The target was a bacterial YbjN domain-containing protein. The site lay mostly on its β-strands and took in some adjoining loops.

Target sequence: MITDFLHKCGDTDKEFVSENEWWVVSGSVKVQIFLTNMEENAELVVAANLFPYPEQNAEVNAYVLKLNGTLKLKGVSFGIRNQHLILSYIRPVQGLDPGELEWIIASIAVIADEYDDFLIEKFKL

Starting binder, a 118-residue nanobody (VHH): QVQLQESGGGLVQAGGSLRLSCAGSGRSFTIITWAWFRQAPGKEREFVSSINIQFDVTVYRDSVKGRFTIARDNAANAVYLQMNSLKPEDTAVYYCAASVENKPKTYWGQGTQVTVSS

This is the structural model for those sequences.
């Protein structure tokens, strides 16, 4: 289903790392898509790196934490992983349809585009 | 440009163990996912295991679950595959693969031969 969706969606530059992981480029953003296991109870993870974040900044953290608590992100969340500020969306894979997947990918790409340079400028990162 | 180099292959008797290593080298890169694939003669390349570094998620092909363990060493920029309870059907060339940040391309190693004799 995910592979078929990515072919049908017409997104630019697709790459498969493994049977459970895909990449798409949406605008200027590389969006990672993967399943947490190969079972029916897997979770779908859709994620993108914003920028390297090796030294945490309390003002940035408070700002993005407040954003996570709003309706602006449509279920997408900021997080810190592997010394990067990231965006992610996580849900069970069961019941996923292509329209939902497309919407999640687009939402992450749009939010990443909106906030990456903005946060760097606002907080002098 | 990322270069991957496998090592640790060889000949082993059924029931034995091997540990494969793969090291990445090159300029300014961040690995997002490590994976192992294998290809037996006359067969298509098949997925063995992967580890997503950002979320620390591991996945295994069903036929190797409980026998193989993938592990990473971020400081060494390396991934390992511990293969226990090896069977003749595990005989193949094993390839490491990697996805890196901000590159859509998958990088592949040259492969290392694993032969399991009965």
């Amino acid at each position: 289903m995910i592979t078929d969706f990515l072919h049908k969606c017409g997104d630019t530059d697709k790459e498969f790392v493994s049977e459970n992981e895909w990449w798409v480029v949406s605008g200027s953003v590389k969006v990672q898509i993967f399943l947490t296991n190969m079972e029916e109870n897997a979770e779908l993870v859709v994620a993108a790196n914003l920028f390297p974040y090796p030294e945490q900044n309390a003002e940035v953290n408070a700002y993005v934490l407040k954003l996570n608590g709003t309706l602006k992100l449509k279920g997408v969340s900021f997080g810190i992983r592997n010394q990067h500020l990231i965006l992610s969306y996580i849900r069970p894979v069961q019941g996923l349809d292509p329209g939902e997947l497309e919407w999640i990918i687009a939402s992450i790409a749009v939010i990443a585009d909106e906030y990456d340079d903005f946060l760097i400028e606002k907080f002098k990162l | 440009q990322v270069q991957l180099q496998e090592s640790g292959g060889g000949l082993v008797q059924a029931g034995g163990s091997l540990r494969l290593s793969c090291a990445g080298s090159g300029r300014s890169f961040t690995i997002i996912t490590w994976a192992w694939f294998r290809q037996a003669p006359g067969k298509e390349r098949e997925f063995v295991s992967s580890i997503n570094i950002q979320f620390d998620v591991t996945v295994y092909r069903d036929s190797v679950k409980g026998r193989f363990t993938i592990a990473r060493d971020n400081a060494a920029n390396a991934v390992y595959l511990q293969m226990n309870s090896l069977k003749p059907e595990d005989t193949a060339v094993y390839y490491c693969a990697a996805s890196v940040e901000n590159k859509p391309k998958t990088y592949w190693g040259q492969g290392t031969q694993v032969t399991v004799s009965s």

All structures and binding outcomes here were predicted by computation, and none was measured. Numbering is sequential along each chain rather than by an antibody scheme. Each variant was made from the best design so far, the incumbent, and compared with it. The first incumbent was the starting nanobody, which could not be placed reliably on the target.

## Variant 1: Thr33Gly

Thr33Gly, in CDR1, was a predicted setback. Glycine removes the side chain and loosens the backbone, but neither design had a trustworthy pose, so no contacts could explain the result. Thr33 stayed.

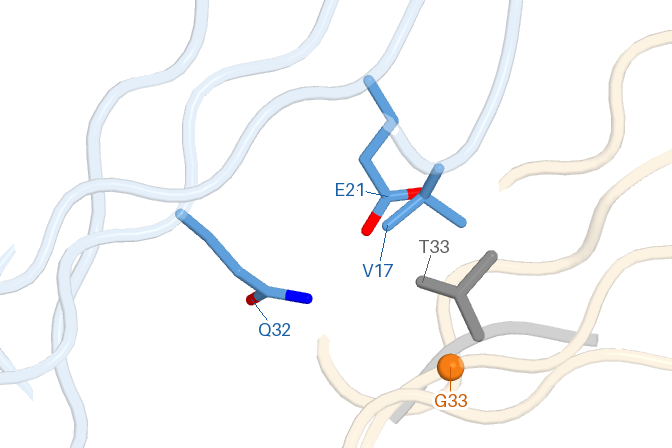
Thr33Gly with target Val17, Glu21 and Gln32; close-ups show the old side chain in gray, the new in orange and target residues in blue. Only one of the repeated predictions is pictured each time, with dashes for its possible hydrogen bonds; a bond that most other predictions lack is treated as absent in the text.

## Variant 2: Phe55Trp and Glu101Ile

Checked in silico, Phe55Trp in CDR2 together with Glu101Ile in CDR3 looked like an upgrade. A credible pose emerged, with Trp55 against a largely hydrophobic target patch of Phe34, Val45, Ala47, Arg81, Ile86, Ser88 and Ile90. Ile101 rested on target Asn49 and His84. A broader ring and a nonpolar replacement for a carboxylate may both have favored burial, though their contributions could not be separated. Both edits were carried forward.

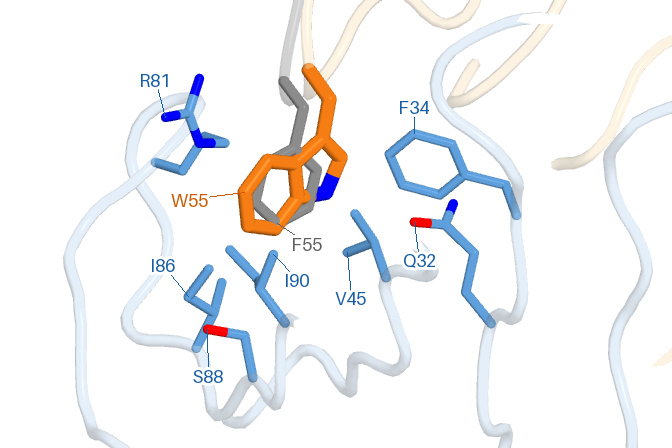
Phe55Trp with target residues including Phe34, Val45, Arg81, Ile86 and Ile90.

## Variant 3: Ile101Leu

With Ile101Leu in CDR3, predicted affinity fell. Leucine still met target Asn49 and His84, but in the binder's framework Phe37 lost target Phe16 and Ser18, and CDR2's Ser50 lost its hydrogen bond to target Asn20. Moving the side chain's branch point may have shifted how the whole nanobody sat. Ile101 was retained.

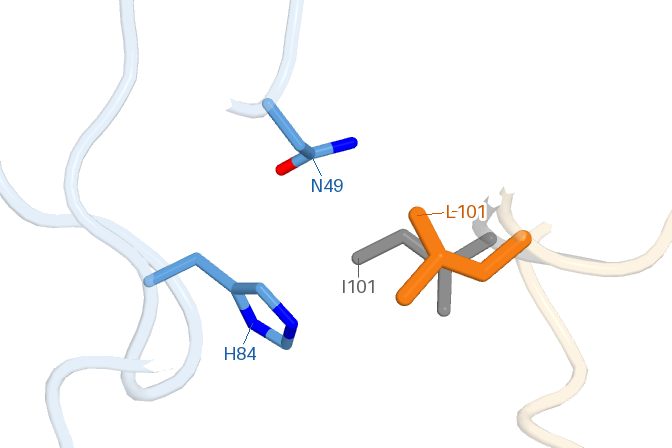
Ile101Leu beside target Asn49 and His84.

## Variant 4: Trp55Asp

Modelled binding after Trp55Asp in CDR2 was far weaker. Tryptophan had covered the patch around target Phe34 and Ile86, whereas the aspartate form had no dependable placement. A short, charged side chain probably covered too little of that surface and was costly to strip of water. Trp55 stayed.

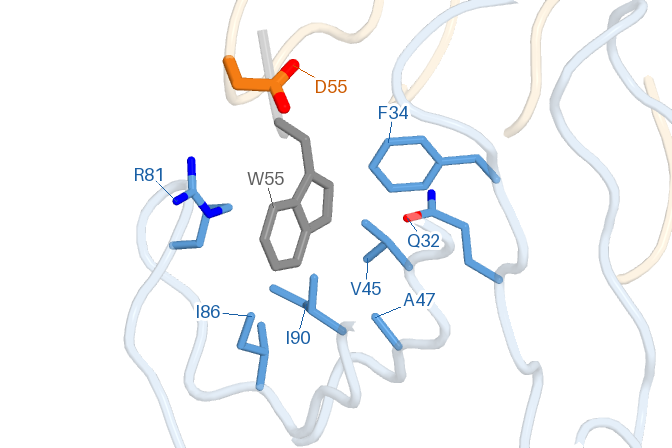
Trp55Asp laid onto the earlier design's pose, with target Phe34, Val45, Arg81 and Ile86.

## Variant 5: Phe29Ser

The form with Phe29Ser in CDR1 was predicted to perform better than the incumbent. Neither residue touched the target consistently, so the effect was presumably indirect, perhaps through loop shape.

Elsewhere, binder Ile32 gained packing against target Trp23, Ser99 a hydrogen bond to that tryptophan, and Asn102 a hydrogen bond to the backbone of target Asn49. Binder Phe37 lost target Val17, and the Val100 and Lys103 backbones lost hydrogen bonds to target Lys30. This exchange did not clearly explain the gain. Ser29 was adopted.

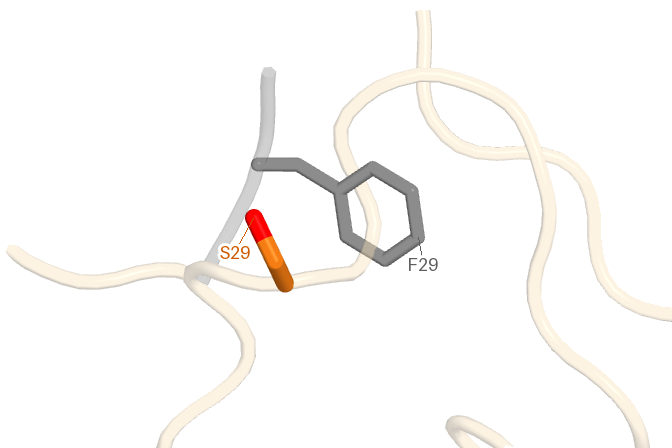
Phe29Ser with the old binder laid onto the new pose and no target residue near enough to draw.

## Variant 6: Ala97Arg

The computed verdict on Ala97Arg, at the start of CDR3, was an improvement. Alanine had made no lasting contact, while arginine formed a salt bridge with target Glu15 and hydrogen bonds to the backbone of target Phe16 and Val17. Its reach and positive charge likely suited this acidic stretch of strand.

Binder Asn52 also gained packing with target Phe34, and Trp55 gained a hydrogen bond to target Gln32 and contact with target Ala47. The contacts that Ile32, Ser99 and Asn102 had just acquired disappeared. Arg97 joined the incumbent.

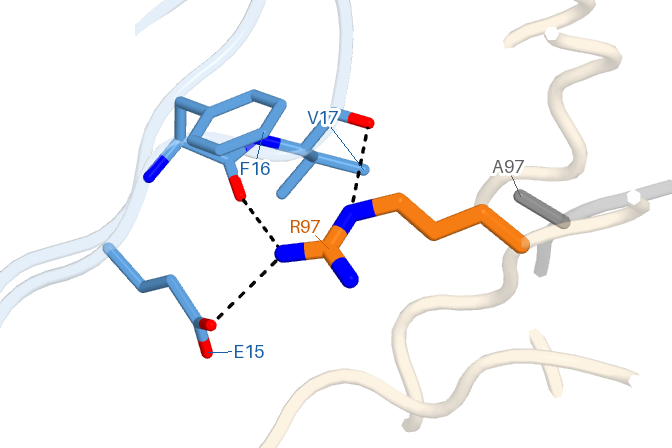
Ala97Arg alongside target Glu15, Phe16 and Val17.

## Variant 7: Ser50Lys

In silico, Ser50Lys in CDR2 looked like a major downgrade. Serine had hydrogen-bonded to target Asn20, and with lysine no convincing complex emerged. Although target Glu19 and Glu21 might seem to invite a positive charge, the long side chain probably lacked room. Ser50 remained.

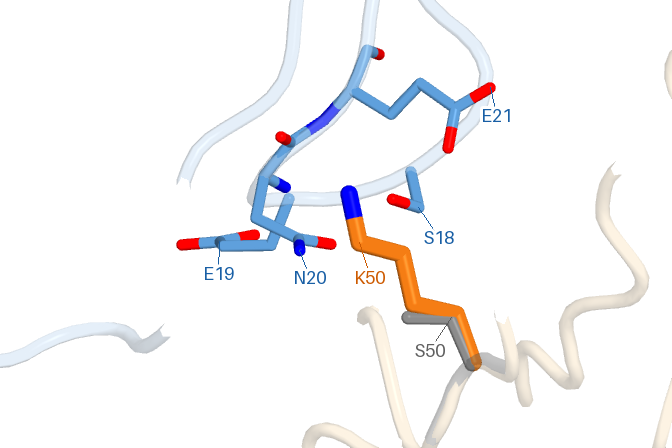
Ser50Lys laid onto the earlier design's pose, with target Ser18, Glu19, Asn20 and Glu21.

## Variant 8: Val100Ser

When Val100Ser went into CDR3, expected affinity dropped sharply. Serine made the same backbone hydrogen bond to target Lys30 that valine made in this incumbent. However, binder Asn52 lost target Phe34, Arg97 lost its bond to the backbone of target Val17, and Thr106 lost its backbone bond to target Glu15. The β-branched valine may have braced the loop, and it was kept.

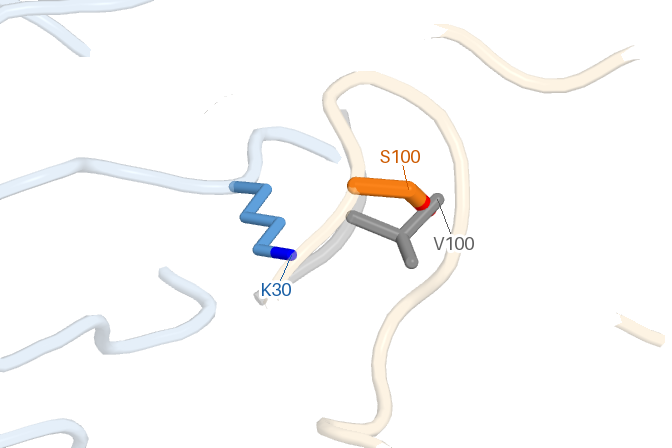
Val100Ser next to target Lys30.

## Variant 9: Thr33Val

Predicted binding after Thr33Val in CDR1 was much weaker. Valine has nearly threonine's shape and still lay against target Val17 and Glu21, but it could not hydrogen-bond to the glutamate. Binder Asn52 and Val57 also lost target Phe34, and Trp55 lost target Ile90. The hydroxyl seemed important, consistent with the earlier glycine result, and Thr33 stayed.

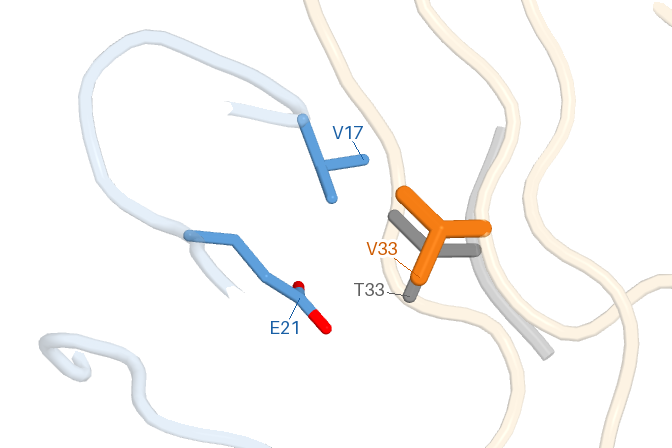
Thr33Val with target Val17 and Glu21.

## Variant 10: Asn52Gly

The form with Asn52Gly in CDR2 performed far worse than the incumbent in the prediction. Asparagine had hydrogen-bonded to target Glu21 and leaned on target Phe34, while glycine left the pose uncertain. Losing the amide, making the loop more flexible, or both could have been responsible. The edit was dropped.

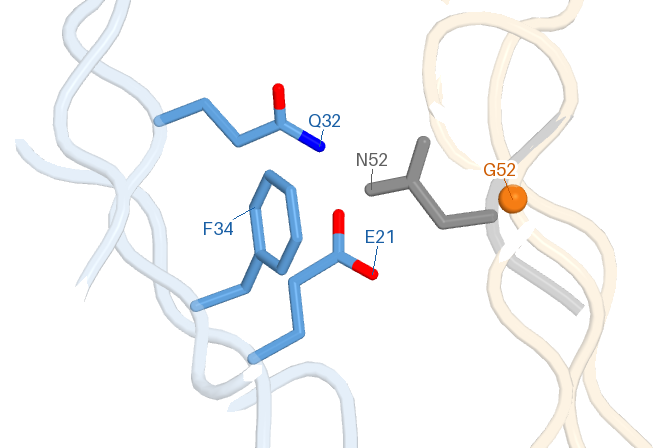
Asn52Gly with target Glu21, Gln32 and Phe34.

## Variant 11: Thr106Trp

Thr106Trp, in CDR3, amounted to a large predicted setback. Threonine had touched target Val17 and hydrogen-bonded to target Glu15 and Trp23, with its backbone also bonding to Glu15. The variant could not be positioned with confidence. A bulky indole probably crowded this polar network while removing its hydroxyl. Thr106 was retained.

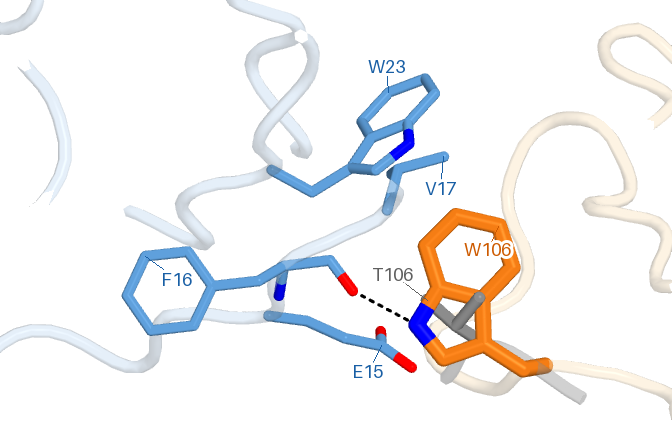
Thr106Trp with target Glu15, Phe16, Val17 and Trp23.

## Variant 12: Trp55Lys

Checked computationally, Trp55Lys in CDR2 looked like a severe downgrade. Tryptophan had spanned the hydrophobic patch and bonded to target Gln32, whereas lysine gave no reliable pose. Its flexible, charged chain was presumably a poor substitute for a flat ring, especially near target Arg81. The incumbent stood.

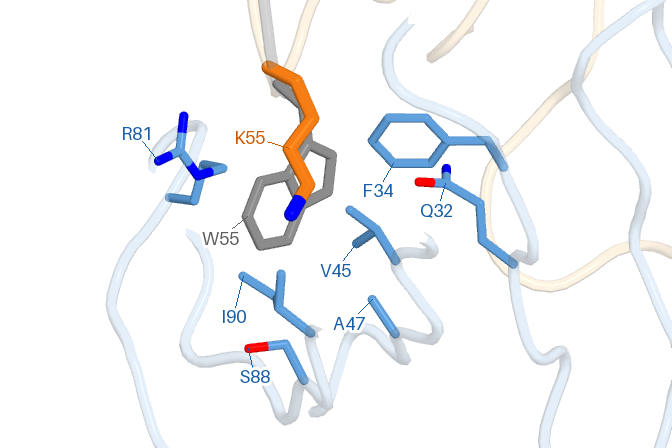
Trp55Lys laid onto the earlier design's pose, with target Gln32, Phe34, Val45 and Arg81.

## Variant 13: Thr30Tyr and Ser50Ile

With Thr30Tyr in CDR1 and Ser50Ile in CDR2, computed affinity fell steeply. Thr30 had only grazed target Asn82, and Ser50 had bonded to target Asn20. The new complex was too uncertain to read contacts from. Isoleucine's bulk and lack of a hydroxyl offered one explanation, but the tyrosine could also have been responsible. Neither edit was kept.

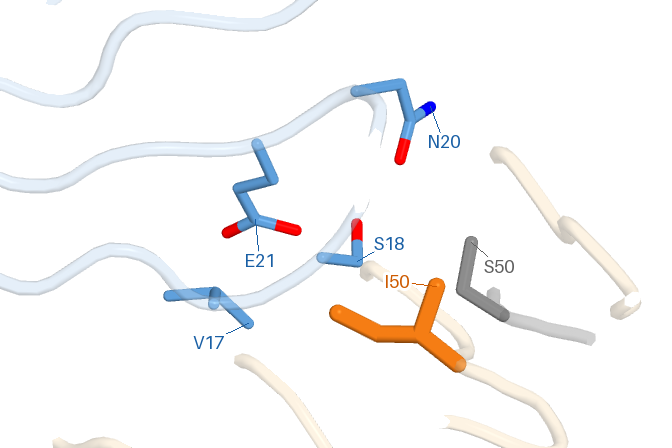
Ser50Ile with target Val17, Ser18, Asn20 and Glu21.

## Variant 14: Asn102Phe

Binding after Asn102Phe in CDR3 was predicted to be stronger. Asparagine had merely brushed target Lys30 and Asn49, while phenylalanine settled against target Asn49, Leu50, Pro52 and His84. Covering this partly nonpolar surface with a ring apparently outweighed the loss of binder Asn52's contact with target Phe34. Phe102 was carried forward.

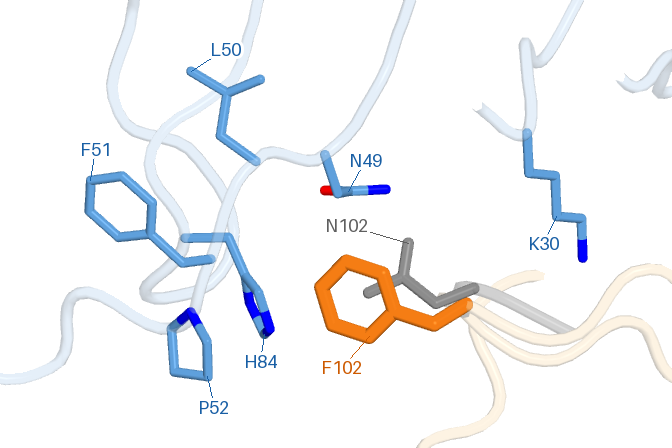
Asn102Phe with target residues including Asn49, Leu50, Pro52 and His84.

## Variant 15: Trp55Leu

In the modelling, the form with Trp55Leu in CDR2 fared far worse than the incumbent. Tryptophan's broad packing and bond to target Gln32 gave way to an unresolved pose. Leucine is hydrophobic too, so the patch seemed to need more than that: probably the indole's size, flatness or hydrogen-bond donor. Trp55 stayed.

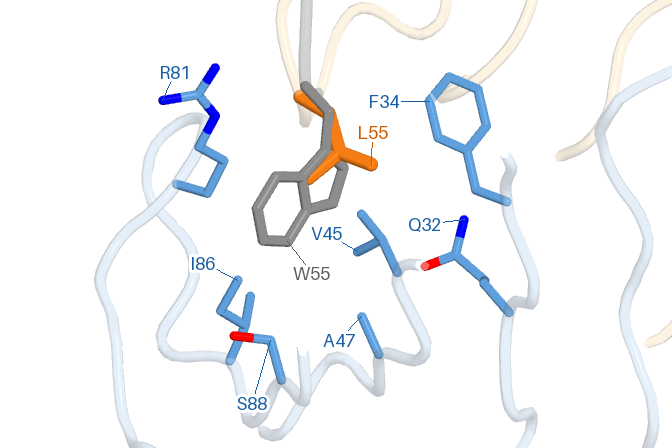
Trp55Leu with target residues including Gln32, Phe34, Val45 and Ile86.

## Variant 16: Ser50Asp

Ser50Asp, in CDR2, was computed to be a roughly neutral change. Aspartate traded the bond to target Asn20 for packing and a hydrogen bond with target Ser18, and binder Asn52 regained target Phe34. The new carboxylate also sat near target Glu21, where repulsion may have cancelled any benefit. The incumbent kept Ser50.

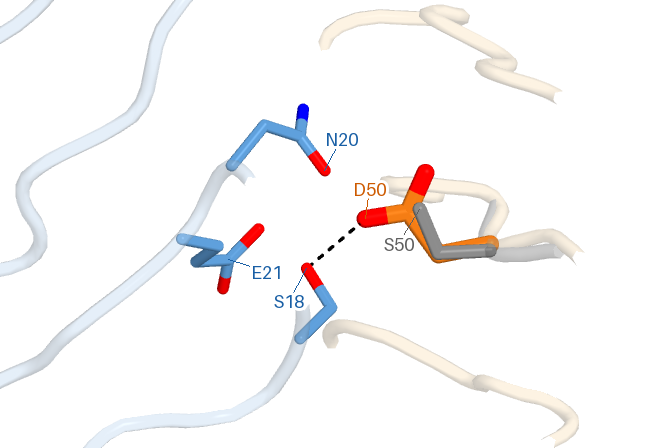
Ser50Asp with target Ser18, Asn20 and Glu21.

## Variant 17: Phe102Leu

Tested in silico, Phe102Leu in CDR3 looked like a downgrade. Leucine held on to target Asn49 but no longer reached Leu50, Pro52 or His84, and binder Trp55 lost its bond to target Gln32. Like asparagine before it, leucine was probably too small to span this surface. Phe102 remained.

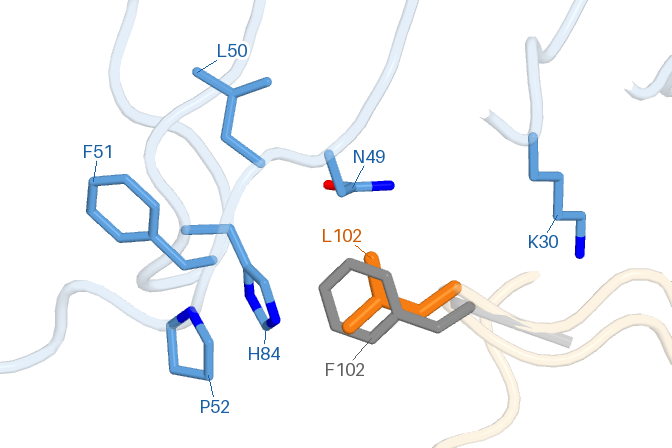
Phe102Leu with target residues including Asn49, Leu50, Pro52 and His84.

## The resulting design

The best design carried Phe29Ser, Phe55Trp, Ala97Arg, Glu101Ile and Asn102Phe. It was predicted to bind far better than the start, with a confidently modelled interface.

Final sequence: QVQLQESGGGLVQAGGSLRLSCAGSGRSSTIITWAWFRQAPGKEREFVSSINIQWDVTVYRDSVKGRFTIARDNAANAVYLQMNSLKPEDTAVYYCRASVIFKPKTYWGQGTQVTVSS

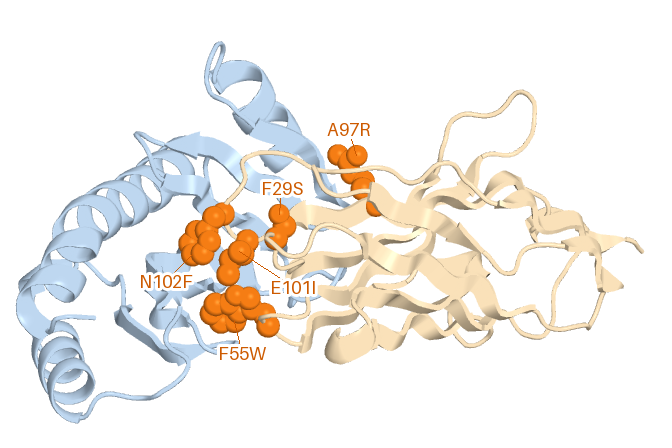
The whole final complex, with the target pale blue, the binder pale orange and side chains that differ from the start as orange spheres.

The predictions favored a binder with tryptophan at 55 over the target's Phe34 patch, isoleucine at 101 against target Asn49 and His84, and phenylalanine at 102 extending to target Leu50 and Pro52. Leucine fell short at each of these positions, and either charge at 55 fared very badly.

Around that packing, they favored polar partners for the target's glutamates: binder Arg97 and Thr106 for Glu15, and binder Thr33 and Asn52 for Glu21. Binder position 50 appeared to suit a small polar residue, serine or aspartate, while Ser29 and Val100 seemed to help indirectly. The predictions argued against lysine at 50, tryptophan at 106, serine at 100, and stripping the hydrogen-bonding groups from 33 or 52.